User: What is the target, and where does the binder sit?

Model: It is a putative bacterial pre-16S rRNA nuclease. The site spans a loop, the adjoining strand and nearby helices.

User: Here is the target: MGRYLGIDNGEKRVGLALSDPLKIIATPFRTLLVHNTNQVIRELDKIIDEQDVELIVVGNPLGMKGQQTVQTKRVMEFTDKLRDIGYKVMLEDERLSSVSAKRVMIEQEIKTGYNKELIDQTAAAIILQQFLDKQSKM

And the starting 73-residue minibinder: DDDDDEDERAFLLIILNFLREQLELIEASLDEETREQLDYLLDRAEYYIGRGNFPQAFEALREIWEIFREAAQ

Computed backbone of the complex, before any changes:
Amino acid sequence: MGRYLGIDNGEKRVGLALSDPLKIIATPFRTLLVHNTNQVIRELDKIIDEQDVELIVVGNPLGMKGQQTVQTKRVMEFTDKLRDIGYKVMLEDERLSSVSAKRVMIEQEIKTGYNKELIDQTAAAIILQQFLDKQSKM
Amino acid sequence: DDDDDEDERAFLLIILNFLREQLELIEASLDEETREQLDYLLDRAEYYIGRGNFPQAFEALREIWEIFREAAQ
């Protein structure tokens, strides 16, 4: 009985969240600093093995009209590499969720009293929770 | 500045609402003591958000997630 891993893929940081084994709730887990793609993948390999991850859910930052953006294309390339390795990867639409509000705050480079890494992990948790909620309504 | 505070407050309120929704998903499986502890922490986070004490608000939210993780193991 494995867990799901939620990913908020960014240029400088990758936010991670994990589900429980019963796939009911998602919680923040970790943030990876990005040096290059291979380094991120190596760190993900360890996490997937250690946490018994069976499915990866990656946030998909589409434009408000459903168009692909530069960020969308980056996420798609990242997802393709994960699938090439053999991982099961699903995309979760970020357009109409509280993740969209968080992304606006980050893009404005707001100064806050809390760690940017926690913001990334929270975004990953919201993404994964949205996916879990859709699954449970079946 | 005032804009930064309003953005941070808005973000923390999004997290707070998210946690309240998550609690609804698992509260039937929690004992009364744990549920009361979570209610207290949610109220404390809301209080700190309203007062602009964002570090303490975030600490309360983190404690809630730790309890969720233990309950869902």

Model: Its first and third helices form the interface. All structures and outcomes here come from computation, not experiment.

User: Does changing isoleucine 15 to valine and glutamine 22 to lysine outperform the start?

Model: No, it is predicted to underperform. Val15 still touches target Thr122. Lys22 gains a salt bridge to target Asp133 but loses hydrogen bonds to Gln129 and the Ala26 backbone, possibly a poor trade.

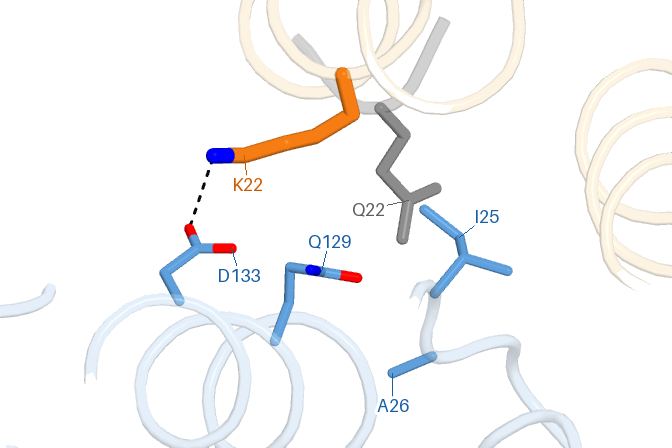
Glutamine 22 (gray) to lysine (orange), with target Ile25, Ala26, Gln129 and Asp133 in blue. The close-ups each come from a single predicted structure, whose polar contacts are dashed; the text counts only contacts that most of the models share.

User: Assess glutamate 8 to glutamine with isoleucine 26 to phenylalanine.

Model: This mutant likely loses much affinity, and cannot be placed reliably. The original residues rest on target Tyr114 and Ile25, respectively; a rigid ring may crowd the latter.

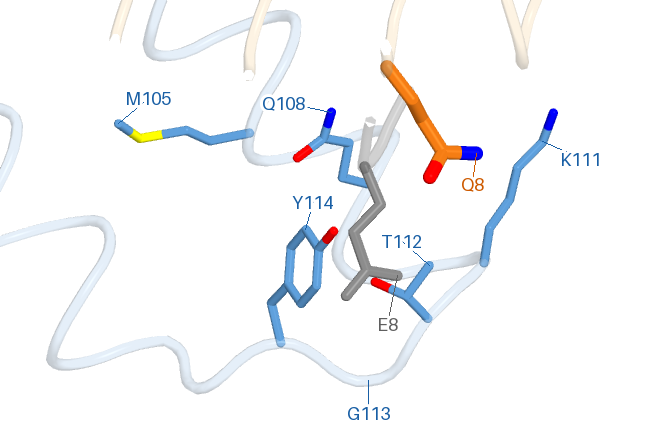
Glutamate 8 to glutamine, near target Thr112 and Tyr114.

User: What happens with glutamine 22 to methionine and arginine 69 to lysine?

Model: Predicted binding gets much weaker. Met22 keeps target Ile25 but loses both hydrogen bonds. Lys69 lies against target Thr27 and Pro28 without arginine's backbone bond. Packing apparently cannot replace these polar links.

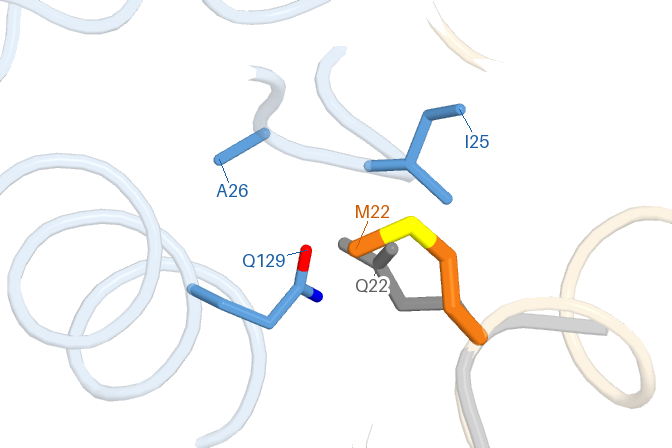
Glutamine 22 to methionine, near target Ile25, Ala26 and Gln129.

User: Do leucine 25 to glutamine and phenylalanine 58 to arginine make a weaker binder?

Model: Yes, far weaker in the model, with no dependable pose. Binder Leu25 covers target Ile25, and Phe58 covers target Tyr114 and Leu118. Polar replacements probably suit these greasy surfaces poorly.

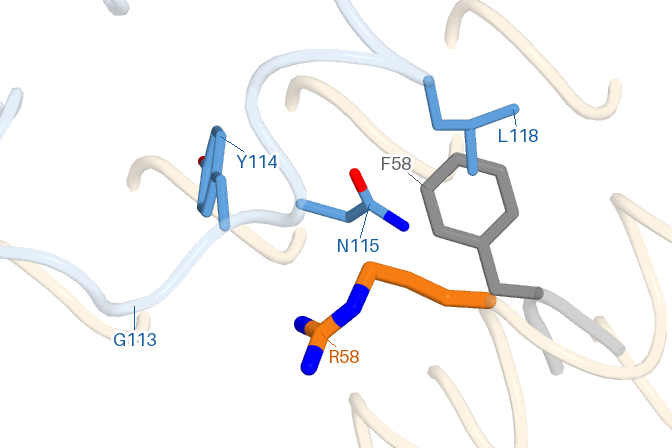
Phenylalanine 58 to arginine, near target Tyr114 and Leu118.

User: Does tryptophan 65 to leucine with arginine 69 to leucine beat the start?

Model: No, it is predicted to fall far short, and its placement is uncertain. The changes remove a ring spanning target Thr27, Pro28 and Thr122 and the hydrogen bond to Pro28; their separate costs are unknown.

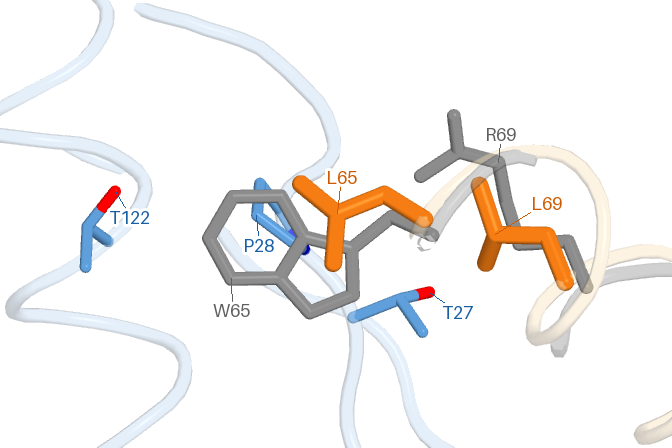
Tryptophan 65 and arginine 69 to leucine, overlaid on the earlier pose, near target Thr27, Pro28 and Thr122.

User: Is affinity likely to rise or fall with arginine 69 to tyrosine and alanine 72 to methionine?

Model: Likely to rise, making this the best design so far. Tyr69 gives up the backbone bond and only grazes the target. Met72 adds target Ile24 to alanine's Asp20 and Ile25 contacts, so its longer reach may explain the gain.

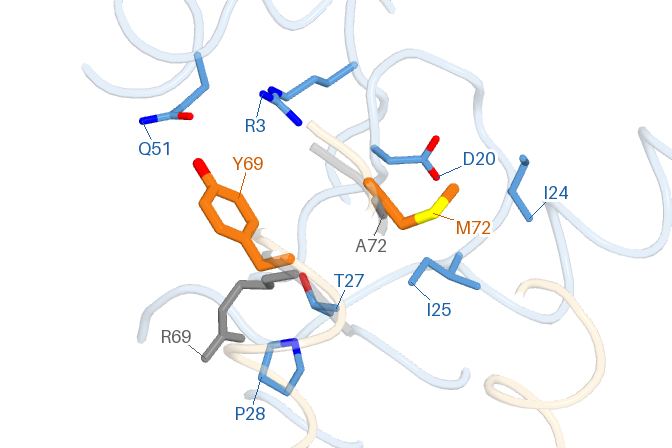
Alanine 72 to methionine and arginine 69 to tyrosine, near target Asp20, Ile24, Ile25 and Thr27.

User: What if we add aspartate 7 to glutamine, phenylalanine 11 to isoleucine and glutamate 21 to tyrosine?

Model: Predicted binding improves, and all three carry forward. Gln7 shifts from target Ile110 to Met105, while Ile11 keeps target Ile106 and Ile119 and adds Lys102. Tyr21 packs against and hydrogen-bonds to target Asp133, which glutamate's like charge would not suit.

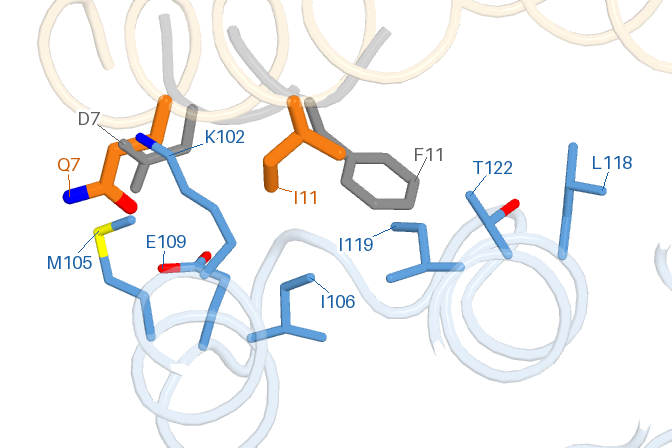
Phenylalanine 11 to isoleucine and aspartate 7 to glutamine, near target Lys102, Met105, Ile106 and Ile119.

User: Do isoleucine 15 to serine and phenylalanine 18 to tryptophan weaken it?

Model: Yes, greatly by prediction, leaving no trustworthy pose. Serine may be too small and polar to cover target Thr122, and tryptophan too large for Phe18's seat on target Ala125, Ile126 and Gln129.

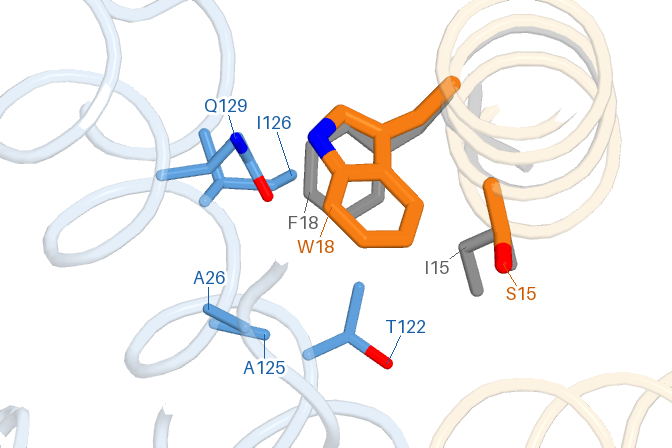
Phenylalanine 18 to tryptophan and isoleucine 15 to serine, overlaid on the earlier pose, near target Thr122 and Ile126.

User: Do aspartate 4 to serine, phenylalanine 58 to isoleucine and tryptophan 65 to tyrosine outperform the best design so far?

Model: No, the mutant is predicted to underperform. Ser4 removes a like charge near target Glu109, and Tyr65 trades target Thr27 for a hydrogen bond to Thr122. Ile58 loses target Tyr114 and Ile119, perhaps outweighing any benefit.

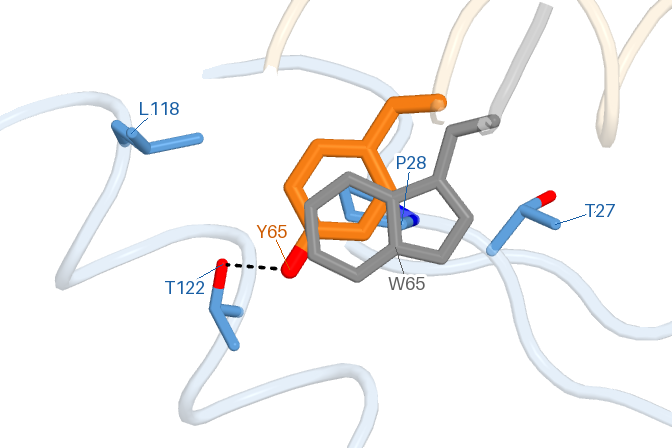
Tryptophan 65 to tyrosine, near target Thr27, Pro28 and Thr122.

User: Assess alanine 10 to tryptophan with tryptophan 65 to valine.

Model: Affinity probably holds, and neither change is kept. Trp10, like alanine, only brushes the target. Val65 retains just target Pro28, while binder Phe18 picks up target Thr122. The contacts don't explain why losing so much packing costs so little.

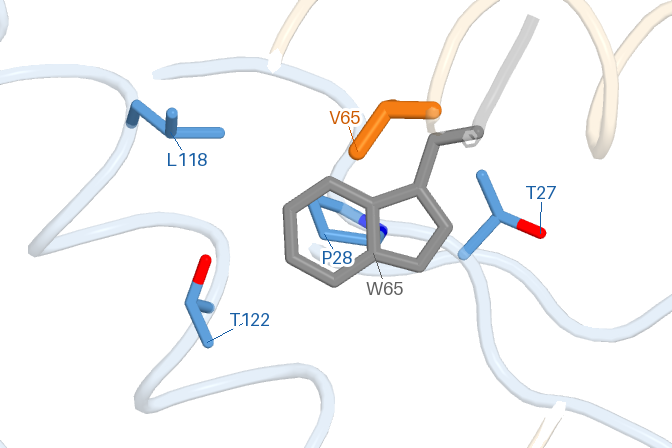
Tryptophan 65 to valine, near target Pro28, Leu118 and Thr122.

User: What happens with tyrosine 21 to alanine, glutamine 22 to glycine and leucine 25 to asparagine?

Model: Modelled binding gets much weaker, with no reliable pose. The changes remove the side chains bonding to target Ala26, Gln129 and Asp133 and put a polar group by target Ile25. Glycine may also loosen the helix.

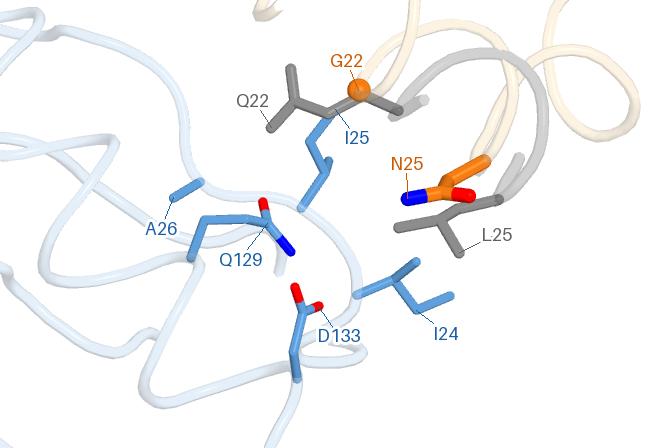
Glutamine 22 to glycine and leucine 25 to asparagine, near target Ile25, Ala26 and Gln129.

User: Would isoleucine 26 to aspartate and glutamine 73 to leucine make it weaker?

Model: Yes, much weaker in the model, with no clear placement. Aspartate brings charge to hydrophobic target Ile25, and leucine cannot make glutamine's hydrogen bond to target Arg3.

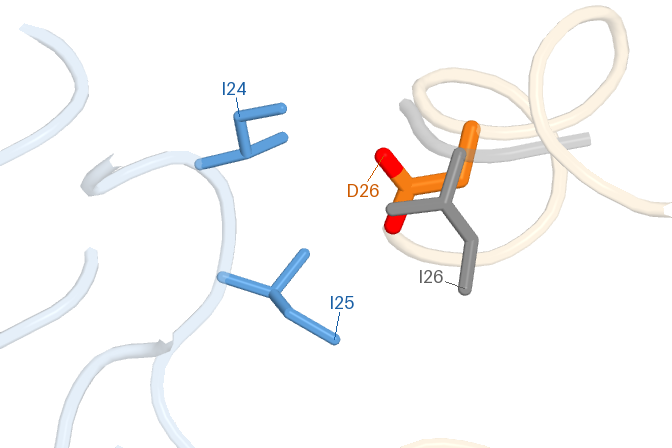
Isoleucine 26 to aspartate, overlaid on the earlier pose, near target Ile24 and Ile25.

User: Does isoleucine 15 to leucine with tyrosine 21 to asparagine do better?

Model: No, it is predicted to do worse. Leu15 keeps target Thr122, but Asn21 seems too short to reach target Asp133. Binder Phe18, Phe58 and Trp65 also lose some packing.

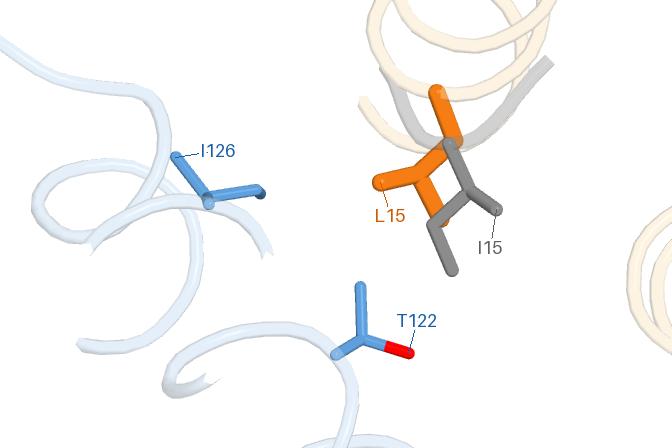
Isoleucine 15 to leucine, near target Thr122 and Ile126.

User: Assess isoleucine 15 to phenylalanine, tyrosine 21 to phenylalanine and leucine 25 to methionine.

Model: A large affinity loss is likely, and the pose is unresolved. Phe21 lacks the hydroxyl for target Asp133, Phe15 may crowd target Thr122, and Met25 may fit target Ile25 differently.

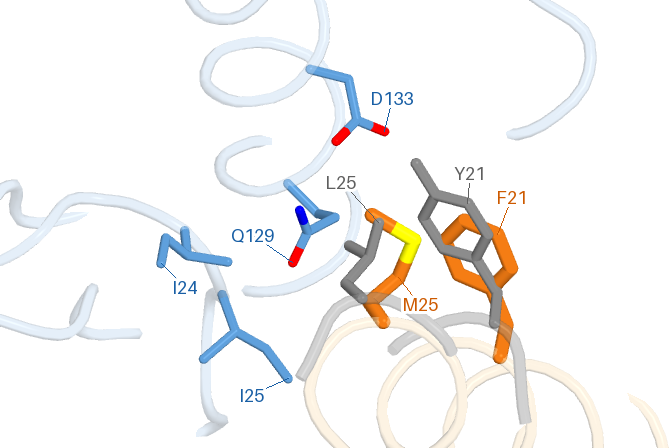
Leucine 25 to methionine and tyrosine 21 to phenylalanine, near target Ile25 and Asp133.

User: What does phenylalanine 58 to isoleucine with methionine 72 to tryptophan do?

Model: Predicted binding gets weaker. Ile58 loses target Asn115 and Ile119. Trp72 reaches the same partners as methionine, and neighbouring Gln73 loses its bond to target Arg3, so the bulk seems to buy little.

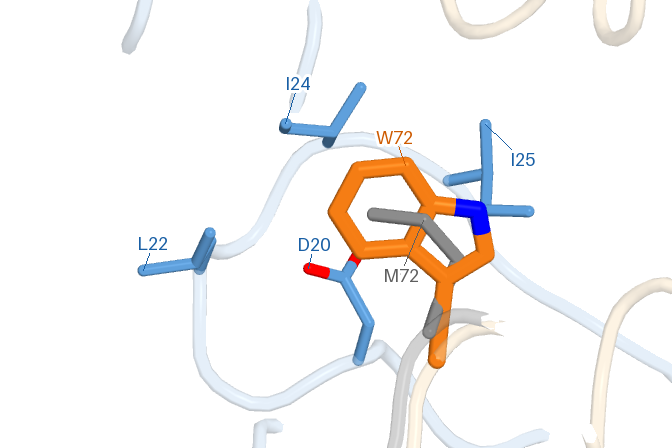
Methionine 72 to tryptophan, near target Asp20, Ile24 and Ile25.

User: Do glutamine 7 to asparagine and phenylalanine 58 to methionine weaken it?

Model: Not weaker, just equivalent by prediction, so neither is kept. Asn7 leaves target Met105, and Met58 holds only target Asn115 and Leu118. Flexible methionine may substitute better than branched isoleucine, though contacts alone don't show why.

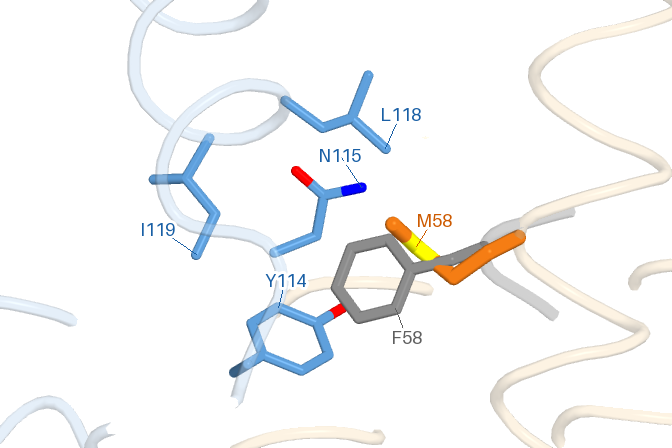
Phenylalanine 58 to methionine, near target Asn115 and Leu118.

User: Do leucine 25 to tyrosine, arginine 62 to proline and glutamine 73 to phenylalanine outperform the best design so far?

Model: No, they are predicted to underperform badly. Tyr25 adds target Ile24 and a hydrogen bond to Asp133, and Pro62 settles on target Leu118. However, Phe73 touches target Arg3 without glutamine's bond, and proline probably strains the third helix.

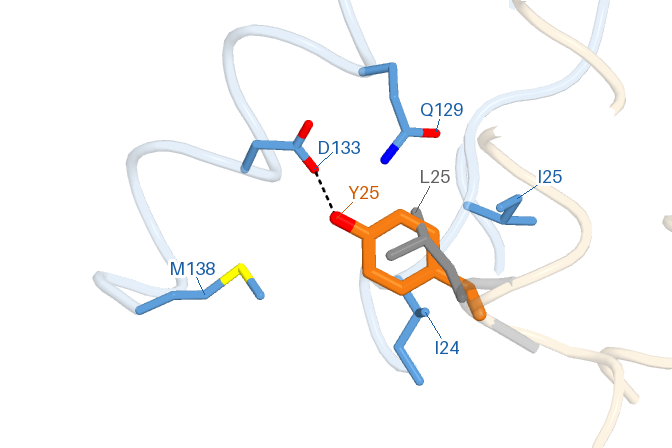
Leucine 25 to tyrosine, near target Ile24, Ile25 and Asp133.

User: Assess isoleucine 15 to methionine with serine 29 to tyrosine.

Model: It likely gains affinity, and both are kept. Met15 extends from target Thr122 to Leu118. Tyr29 covers target Leu22 and Ile24, where serine makes no lasting contact. Both plausibly bury more hydrophobic surface.

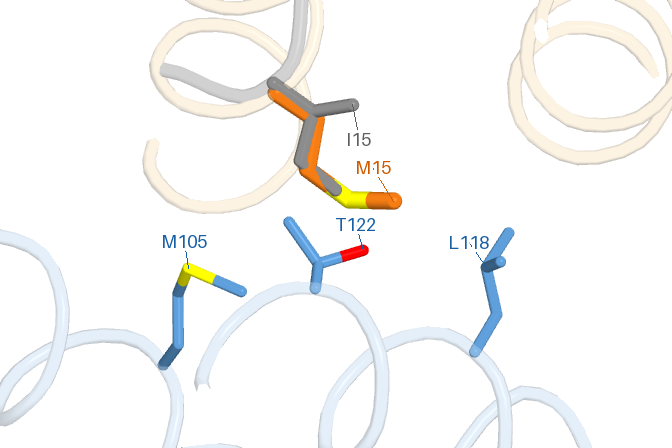
Isoleucine 15 to methionine, near target Met105, Leu118 and Thr122.

User: Which design is best overall?

Model: That mutant, predicted to bind far better than the start, with a confidently modelled interface: DDDDDEQERAILLIMLNFLRYQLELIEAYLDEETREQLDYLLDRAEYYIGRGNFPQAFEALREIWEIFYEAMQ

It carries Gln7, Ile11, Met15, Tyr21, Tyr29, Tyr69 and Met72.

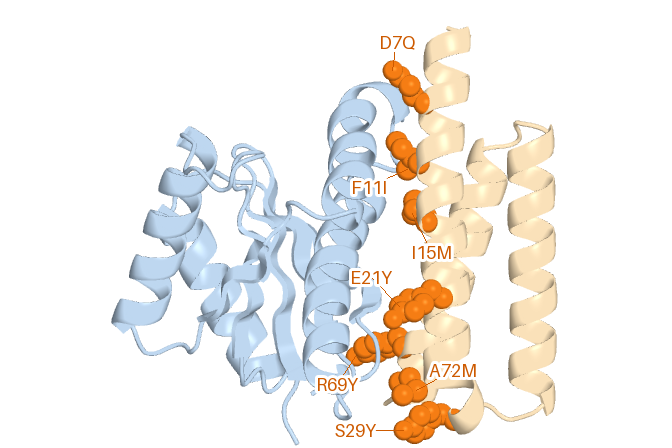
The final complex, target pale blue and binder pale orange, with changed side chains as orange spheres.

User: What does this target want from a binder?

Model: Changes always come in groups, so individual roles are inferred. The predictions favor hydrophobic cover of the target loop from Leu22 to Ile25, supplied by binder Leu25, Ile26, Tyr29, Phe68 and Met72. Along the target helices, they favor aliphatic binder Ile11 and Met15, aromatic Phe18, and phenylalanine or methionine at 58. Trp65 packs broadly, though one mutant manages with valine.

They also favor keeping hydrogen bonds from binder Gln22 to target Ala26 and Gln129, Tyr21 to target Asp133, and Gln73 to target Arg3. They argue against losing those bonds, placing polar or charged groups at binder positions 25, 26 or 58, enlarging Phe18, and putting glycine or proline within the helices.